The target is a LexA repressor DNA-binding domain-containing protein from Hyphomicrobiales.

Target sequence: MTGGLTHQQADTLRFIQAFITESGGAGPSYDEIKDALGLASKSGVNRLLKALEERGRIRRLPHRARAIEIIRGV

Starting minibinder sequence: MSKKELLDELKKEIDEYFAKQKKAGVDSSSSASENFIVAVYFISVIESKGLSDELVEQVREAGKRPSNIEDLEKDLKRIIEDVLEKQ

The two are predicted to dock like this:
Amino acid sequence: MTGGLTHQQADTLRFIQAFITESGGAGPSYDEIKDALGLASKSGVNRLLKALEERGRIRRLPHRARAIEIIRGV
Amino acid sequence: MSKKELLDELKKEIDEYFAKQKKAGVDSSSSASENFIVAVYFISVIESKGLSDELVEQVREAGKRPSNIEDLEKDLKRIIEDVLEKQ
């Protein structure tokens, strides 16, 4: 079960989590997300991140590179 | 789904991922950061399937090697085949 996420949204969240773990704490850039998921544009990435943010799954800090954080739920 | 079926599915996903990259005109050269990104993507896929930490470690190490993206594809496929042979 994706927990109310589309397959693409779930893939995005899983990639972000794995990236943070493998990088030692840094979030992926929008370009890195785009390339990893095979998306055509950064606007598609932004739409996915916005959906995850609205669902309380990530937090983004404005104007800061690699500022995507996973919100741990209970 | 059996472990063998999950590994076969993963192998298919690797084939499809790299076939899509080649069709899009991505050249054969790569940087260490590109290999890391692809390796991390497949780590996330492996974890979502509930496959072993050992497999994750092997993929992580493959992504650190200074190699082109075509060598990464071969390494990933070899890693999966080695696990399948032990089933």

All structures and binding effects described here are computed predictions, not measurements.

## Mutant 1: positions 33 and 48

Judged against the starting design, S33->K with S48->D in the binder is predicted to improve binding. Both positions lie on helix 2. S33 has no consistent target contact, whereas K33 forms a salt bridge with target E32, though it also sits near the like-charged target R66. S48 already rests against target R14, and D48 adds a salt bridge there. Binder Y41 loses its contact with target A36.

Charge pairing probably explains the gain, but neither substitution is tested alone. Both carry forward as the baseline, the design against which later mutants are compared.

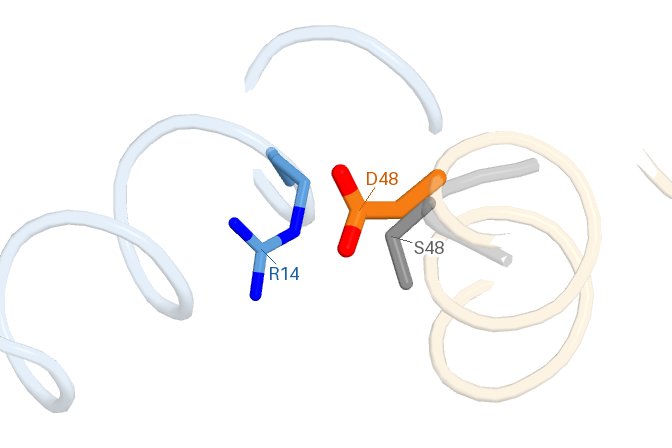
S48->D beside target R14, with the old side chain in gray, the new one in orange and the target in blue. These views use one predicted model apiece and draw its polar contacts as dashes; the text goes by what most predictions agree on, which may be fewer bonds.

## Mutant 2: positions 37 and 41

I37->E with Y41->F is expected to lower affinity sharply. In the baseline, these helix 2 residues cover a largely nonpolar patch: I37 meets target F15, E32 and A36, and Y41 meets target F15 and L37. The mutant cannot be placed reliably on the target. Putting a carboxylate against this patch, next to an acidic residue, is plausibly costly, though the lost tyrosine hydroxyl may also matter. The baseline stands.

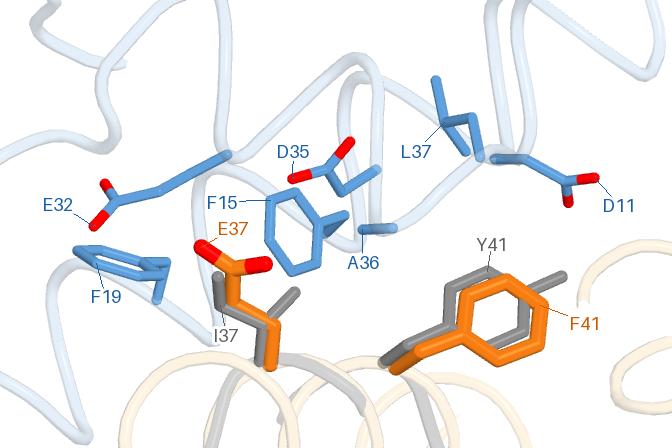
I37->E and Y41->F overlaid on the earlier pose, with target F15, E32, A36 and L37 among the residues drawn.

## Mutant 3: positions 17 and 40

The predicted effect of Y17->E with V40->T is strongly unfavorable for binding. Y17, on binder helix 1, hydrogen-bonds to the backbone of target A36, while V40, on helix 2, nestles among target F15, A18, F19 and E22. The mutant's binding geometry is uncertain. Threonine resembles valine in size but brings a hydroxyl into mostly hydrophobic surroundings, and glutamate cannot normally replace tyrosine as a hydrogen-bond donor. Either could be responsible, and neither is kept.

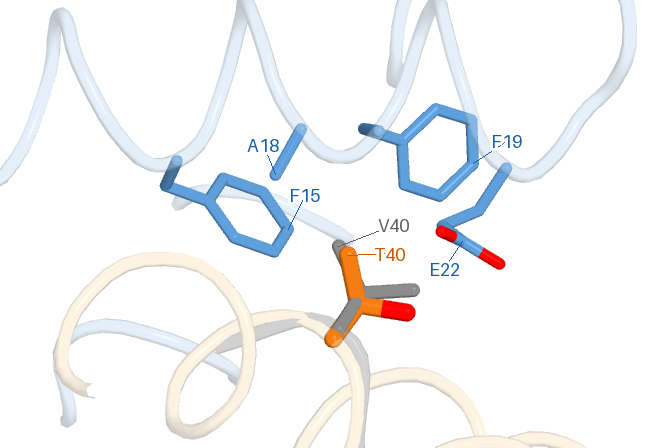
V40->T superimposed on the earlier pose, among target F15, A18, F19 and E22.

## Mutant 4: position 69

The sequence containing I69->V is predicted to bind about as tightly as the baseline. Neither side chain at this helix 4 position consistently reaches the target, so removing one carbon probably matters little. Elsewhere, binder A24 and V26 pick up contacts with target G38 and D35, respectively, and binder E34 approaches the like-charged target D35. The baseline retains I69.

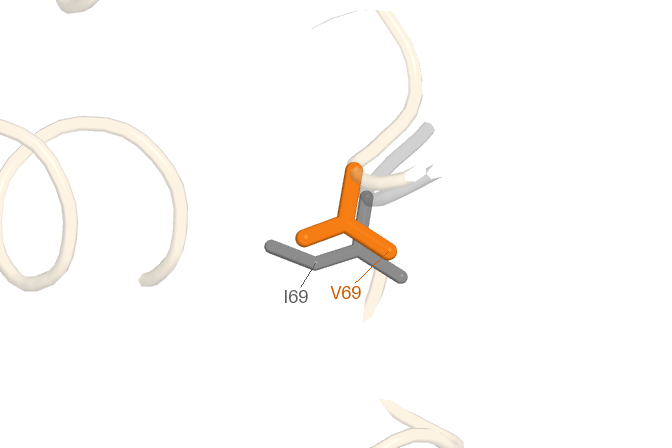
I69->V, with no target residue near enough to be drawn.

## Mutant 5: positions 21, 41 and 48

With Q21->N, Y41->A and D48->F, the modelled hold on the target is much looser than the baseline's. On helix 1, Q21 hydrogen-bonds to the backbone of target D35, which the shorter N21 only grazes. A41 still touches target F15 but gives up target L37. F48 lies against target R14 but, being uncharged, forms no salt bridge. Binder E47 also comes near target E22, acid beside acid. These changes may add up, and their shares cannot be separated. All three substitutions are dropped.

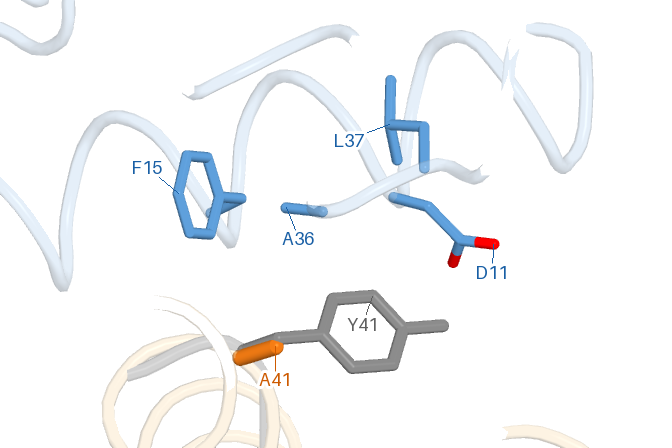
Y41->A with target D11, F15, A36 and L37.

## Mutant 6: positions 43 and 44

Judged against the baseline, I43->F with S44->I greatly diminishes predicted binding. These helix 2 neighbors originally touch target E22 and R14, respectively, but the mutant yields no dependable model of the complex. Both replacements are bulkier, so crowding is a reasonable guess: extra hydrophobic surface helps only where there is room for it. The baseline is unchanged.

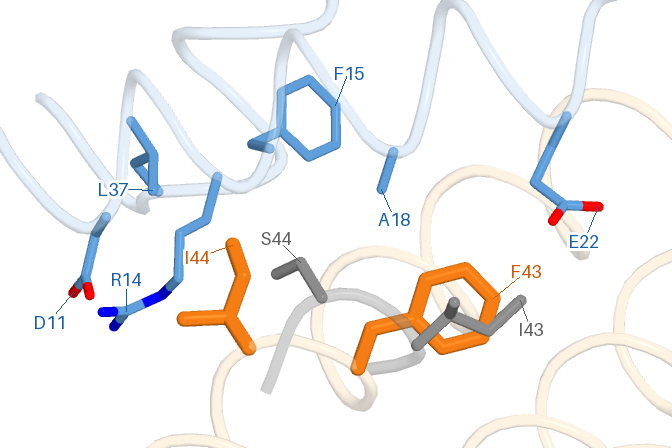
I43->F and S44->I, with nearby target residues including R14, F15, A18 and E22.

## Mutant 7: position 60

R60->E in the binder is expected to lower affinity severely. R60, on helix 3, forms a salt bridge with target E22; with glutamate there, the binder's placement becomes uncertain. The likely explanation is that charge reversal both removes an attraction and introduces a repulsion. Because this substitution comes alone, it shows that the prediction is sensitive to position 60 itself. R60 stays.

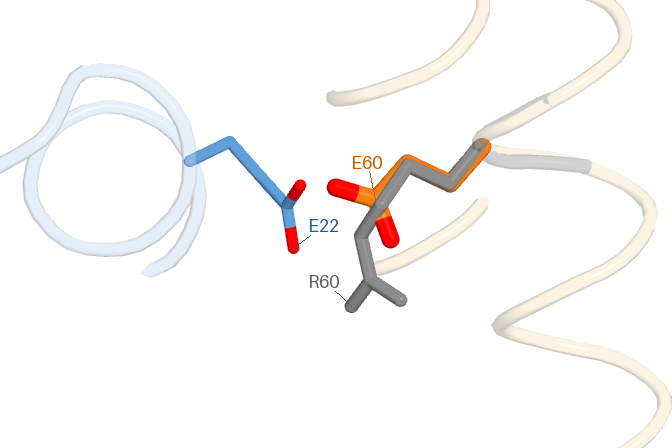
R60->E laid over the earlier pose, next to target E22.

## Mutant 8: position 37

The computed effect of I37->K is strongly unfavorable for binding. Lysine keeps isoleucine's contacts with target F15, E32 and A36 and adds a salt bridge to target D35. Meanwhile, binder K33 loses its bridge to target E32, and binder E34 moves near target D35.

A new salt bridge is therefore no guarantee of improvement. Together with mutant 2, this suggests that the site prefers a compact hydrophobic side chain to a charge of either sign. I37 is retained.

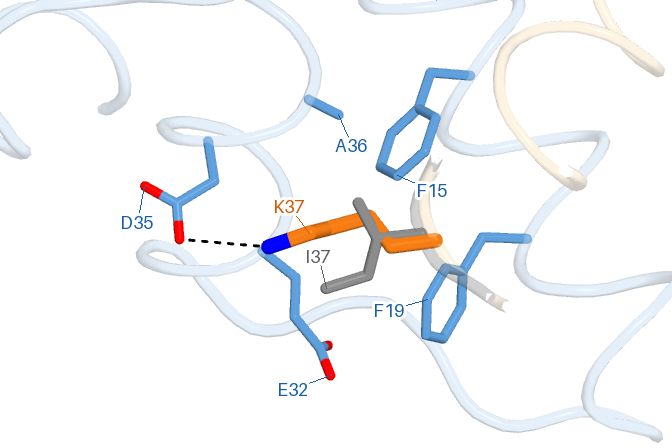
I37->K with target F15, F19, E32, D35 and A36.

## Mutant 9: positions 37 and 60

The sequence containing I37->Y and R60->H is predicted to bind far more loosely, and no reliable arrangement of the complex emerges. Tyrosine may be too large for isoleucine's place against target F15 and A36. Histidine, shorter than arginine and mostly neutral, is a poor salt-bridge partner for target E22. Both positions have proved sensitive on their own, so either could account for the loss. Neither substitution is adopted.

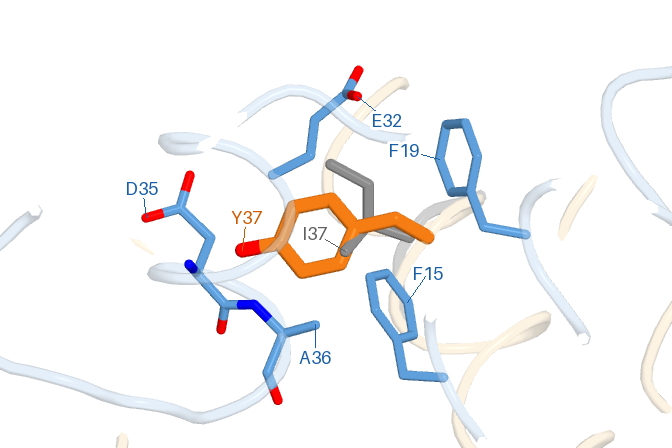
I37->Y overlaid on the earlier pose, with target F15, F19, E32, D35 and A36.

## Mutant 10: position 20

The K20->R mutant's predicted hold is neither firmer nor looser than the baseline's. K20, on helix 1, hydrogen-bonds to the backbone of target L37 and rests against target G38, whereas R20 merely brushes L37. Binder K33 is also no longer close to target R66. Either the lysine contacts contribute little or that eased repulsion offsets their loss. The baseline keeps K20.

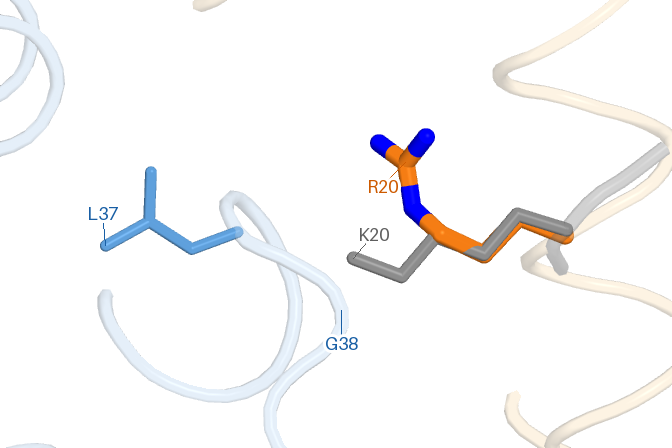
K20->R beside target L37 and G38.

## Mutant 11: positions 21, 48 and 60

Judged against the baseline, Q21->M, D48->E and R60->M together confer much weaker predicted binding. M21 cannot make glutamine's hydrogen bond to target D35. E48 and M60 still touch target R14 and E22, respectively, but neither forms a salt bridge, even though E48 retains the charge. Binder Y41 also leaves target F15, while binder A24 gains target G38. Losing the pairing at position 60 would fit mutant 7, but no single cause is isolated. The baseline stands.

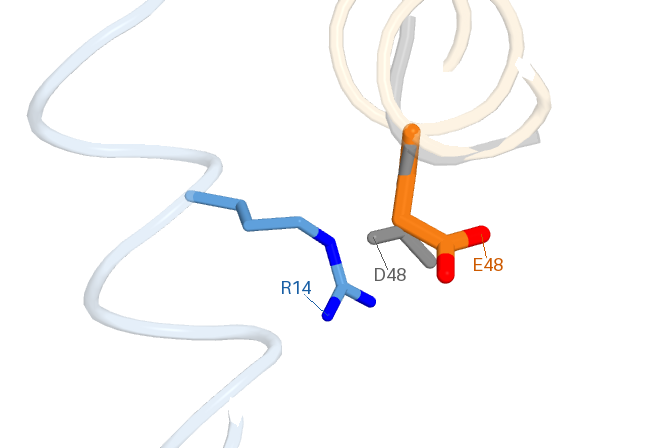
D48->E next to target R14.

## Mutant 12: positions 17 and 37

Y17->W with I37->D is expected to reduce affinity drastically, and the mutant has no well-defined position on the target. Tryptophan lacks the tyrosine hydroxyl and may not reproduce the hydrogen bond to target A36. Aspartate again puts a charge where isoleucine meets target F15, in line with the other losses at position 37, although W17 may contribute. Both substitutions are discarded.

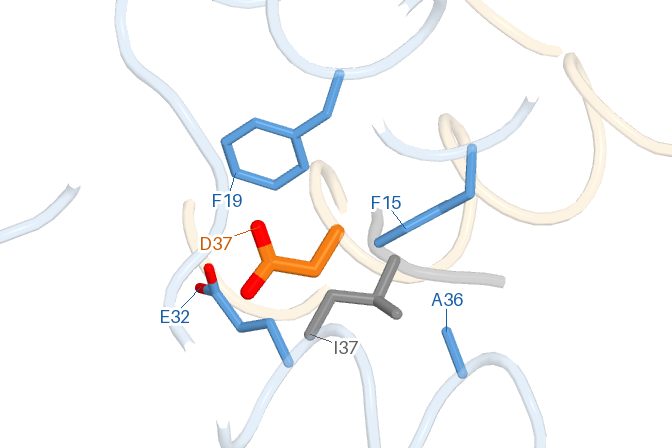
I37->D with target F15, F19, E32 and A36.

## Mutant 13: position 21

The predicted effect of Q21->R is roughly neutral for binding. The hydrogen bond to the backbone of target D35 disappears, and R21 makes only glancing contact, with no salt bridge despite the opposite charges. That hydrogen bond thus appears dispensable, which points toward the other substitutions as the main causes in mutants 5 and 11. Q21 remains.

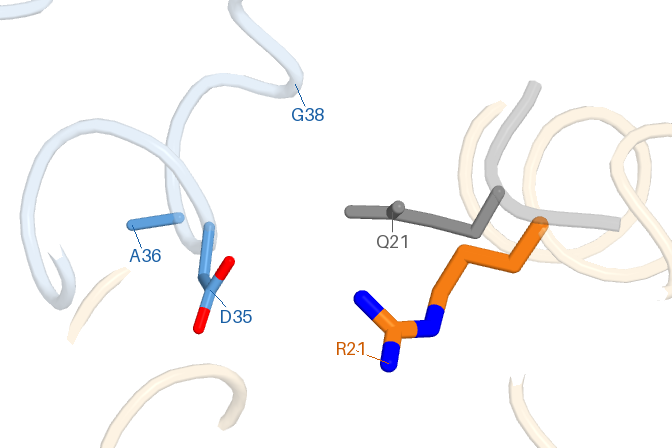
Q21->R near target D35, A36 and G38.

## Mutant 14: positions 33, 36 and 60

The sequence containing K33->V, F36->L and R60->K is modelled as binding far more loosely, with no trustworthy placement on the target. Valine cannot pair with target E32 as K33 does. Leucine removes the aromatic ring that lies against target F19 and E22. Lysine preserves the charge at position 60, but may lack arginine's reach and hydrogen-bonding geometry toward target E22. The individual effects remain unresolved, and the baseline is kept.

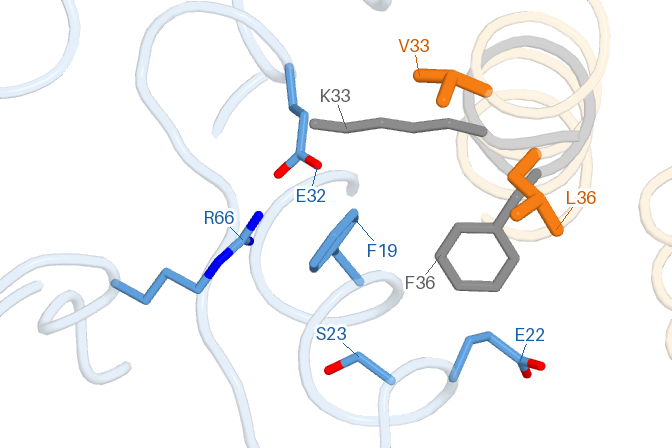
K33->V and F36->L superimposed on the earlier pose, with target F19, E22, S23, E32 and R66.

## Mutant 15: position 47

Compared with the baseline, the E47->W mutant's predicted hold is firmer. E47, on helix 2, has no lasting target contact, whereas W47 lies against target A18 and T21. The broad indole ring probably extends the buried surface, and removing an acid from the neighborhood of target E22 may help too. W47 joins K33 and D48 in the new baseline.

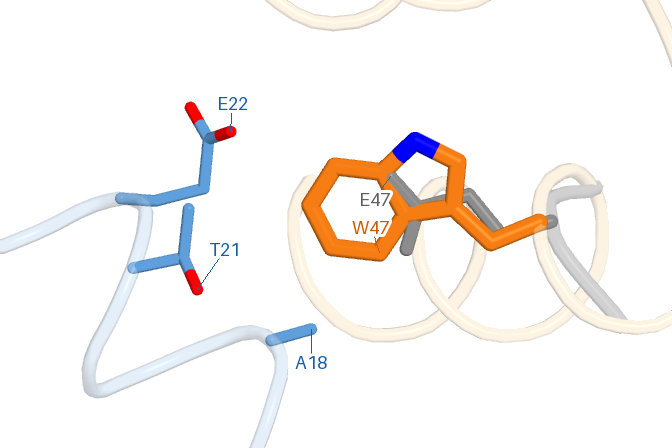
E47->W with target A18, T21 and E22.

## Mutant 16: position 33

Judged against this baseline, K33->R confers essentially no change in predicted binding. K33 bridges to target E32 and sits near target R66, whereas R33 only skims E32. Elsewhere, binder K20 regains its contacts with target L37 and G38. The salt bridge seems not to be essential, perhaps because the nearby positive charge offsets part of its benefit. K33 stays.

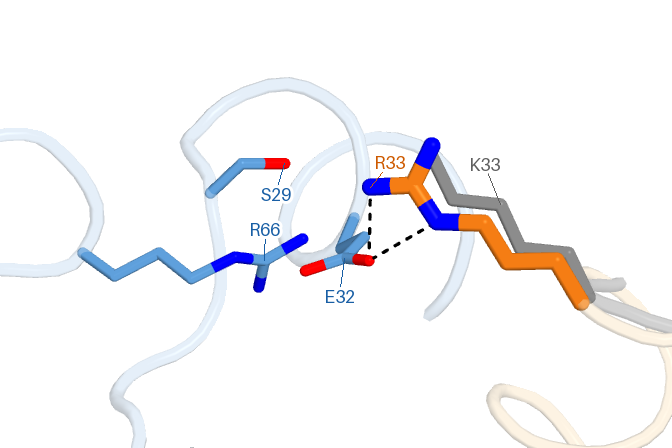
K33->R with target S29, E32 and R66.

## Mutant 17: positions 26, 44 and 45

The combination of V26->L, S44->G and V45->I is expected to raise affinity. Position 26, in a binder loop, has no consistent target contact before or after. On helix 2, G44 only lightly touches target R14 and A18, where S44 rested against R14. I45 now reaches R14, which V45 did not, and binder W47 extends to target E22.

The gain comes even though binder Y41 loses target L37, binder D48 loses its salt bridge, and binder E34 nears target D35. Glycine may let the helix settle closer, consistent with the crowding suggested by mutant 6, but no substitution can be credited alone. All three carry forward.

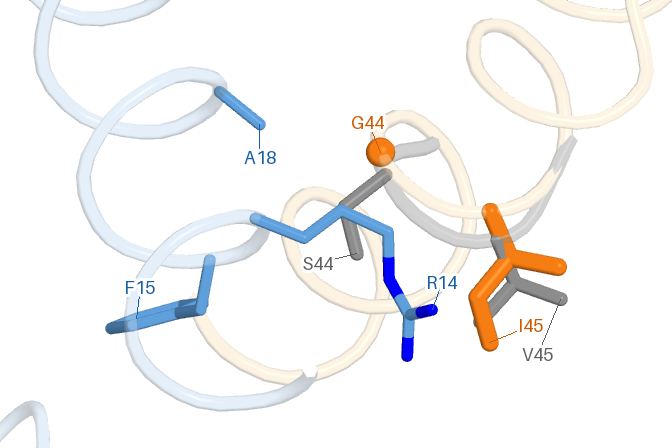
S44->G and V45->I with target R14, F15 and A18.

## What the target wants from a binder

The best design overall carries V26->L, S33->K, S44->G, V45->I, E47->W and S48->D. Its interface is confidently modelled, and it is predicted to bind far better than the starting design.

Final sequence: MSKKELLDELKKEIDEYFAKQKKAGLDSSSSAKENFIVAVYFIGIIWDKGLSDELVEQVREAGKRPSNIEDLEKDLKRIIEDVLEKQ

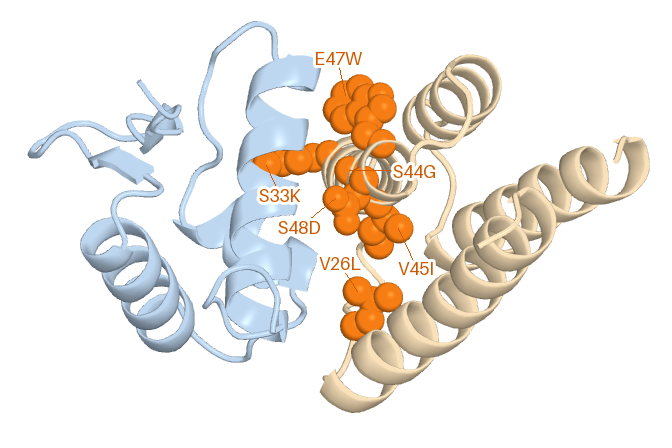
The final complex, with the target in pale blue, the binder in pale orange and side chains that differ from the start as orange spheres.

The predictions favor a hydrophobic face on binder helix 2, with F36, I37, V40 and Y41 covering the target surface around F15, A18, F19 and A36. The evidence is clearest for compact, nonpolar isoleucine at position 37; the other three are changed only in combinations. A large aromatic at position 47 extends this face to target A18, T21 and E22. With less certainty, a very small residue at 44 and isoleucine at 45 suit the region around target R14.

Among polar contacts, the predictions most clearly favor binder R60 paired with target E22. Binder K33 and D48 help as a pair, though neither salt bridge appears indispensable. On helix 1, positions 20 and 21 each tolerate arginine, while Y17, bonded to the backbone of target A36, is best retained on the limited evidence available.

The changes to avoid, according to these predictions, are a charge at position 37, the loss of arginine at 60 and, more tentatively, added bulk at 43 and 44 or a polar group at 40.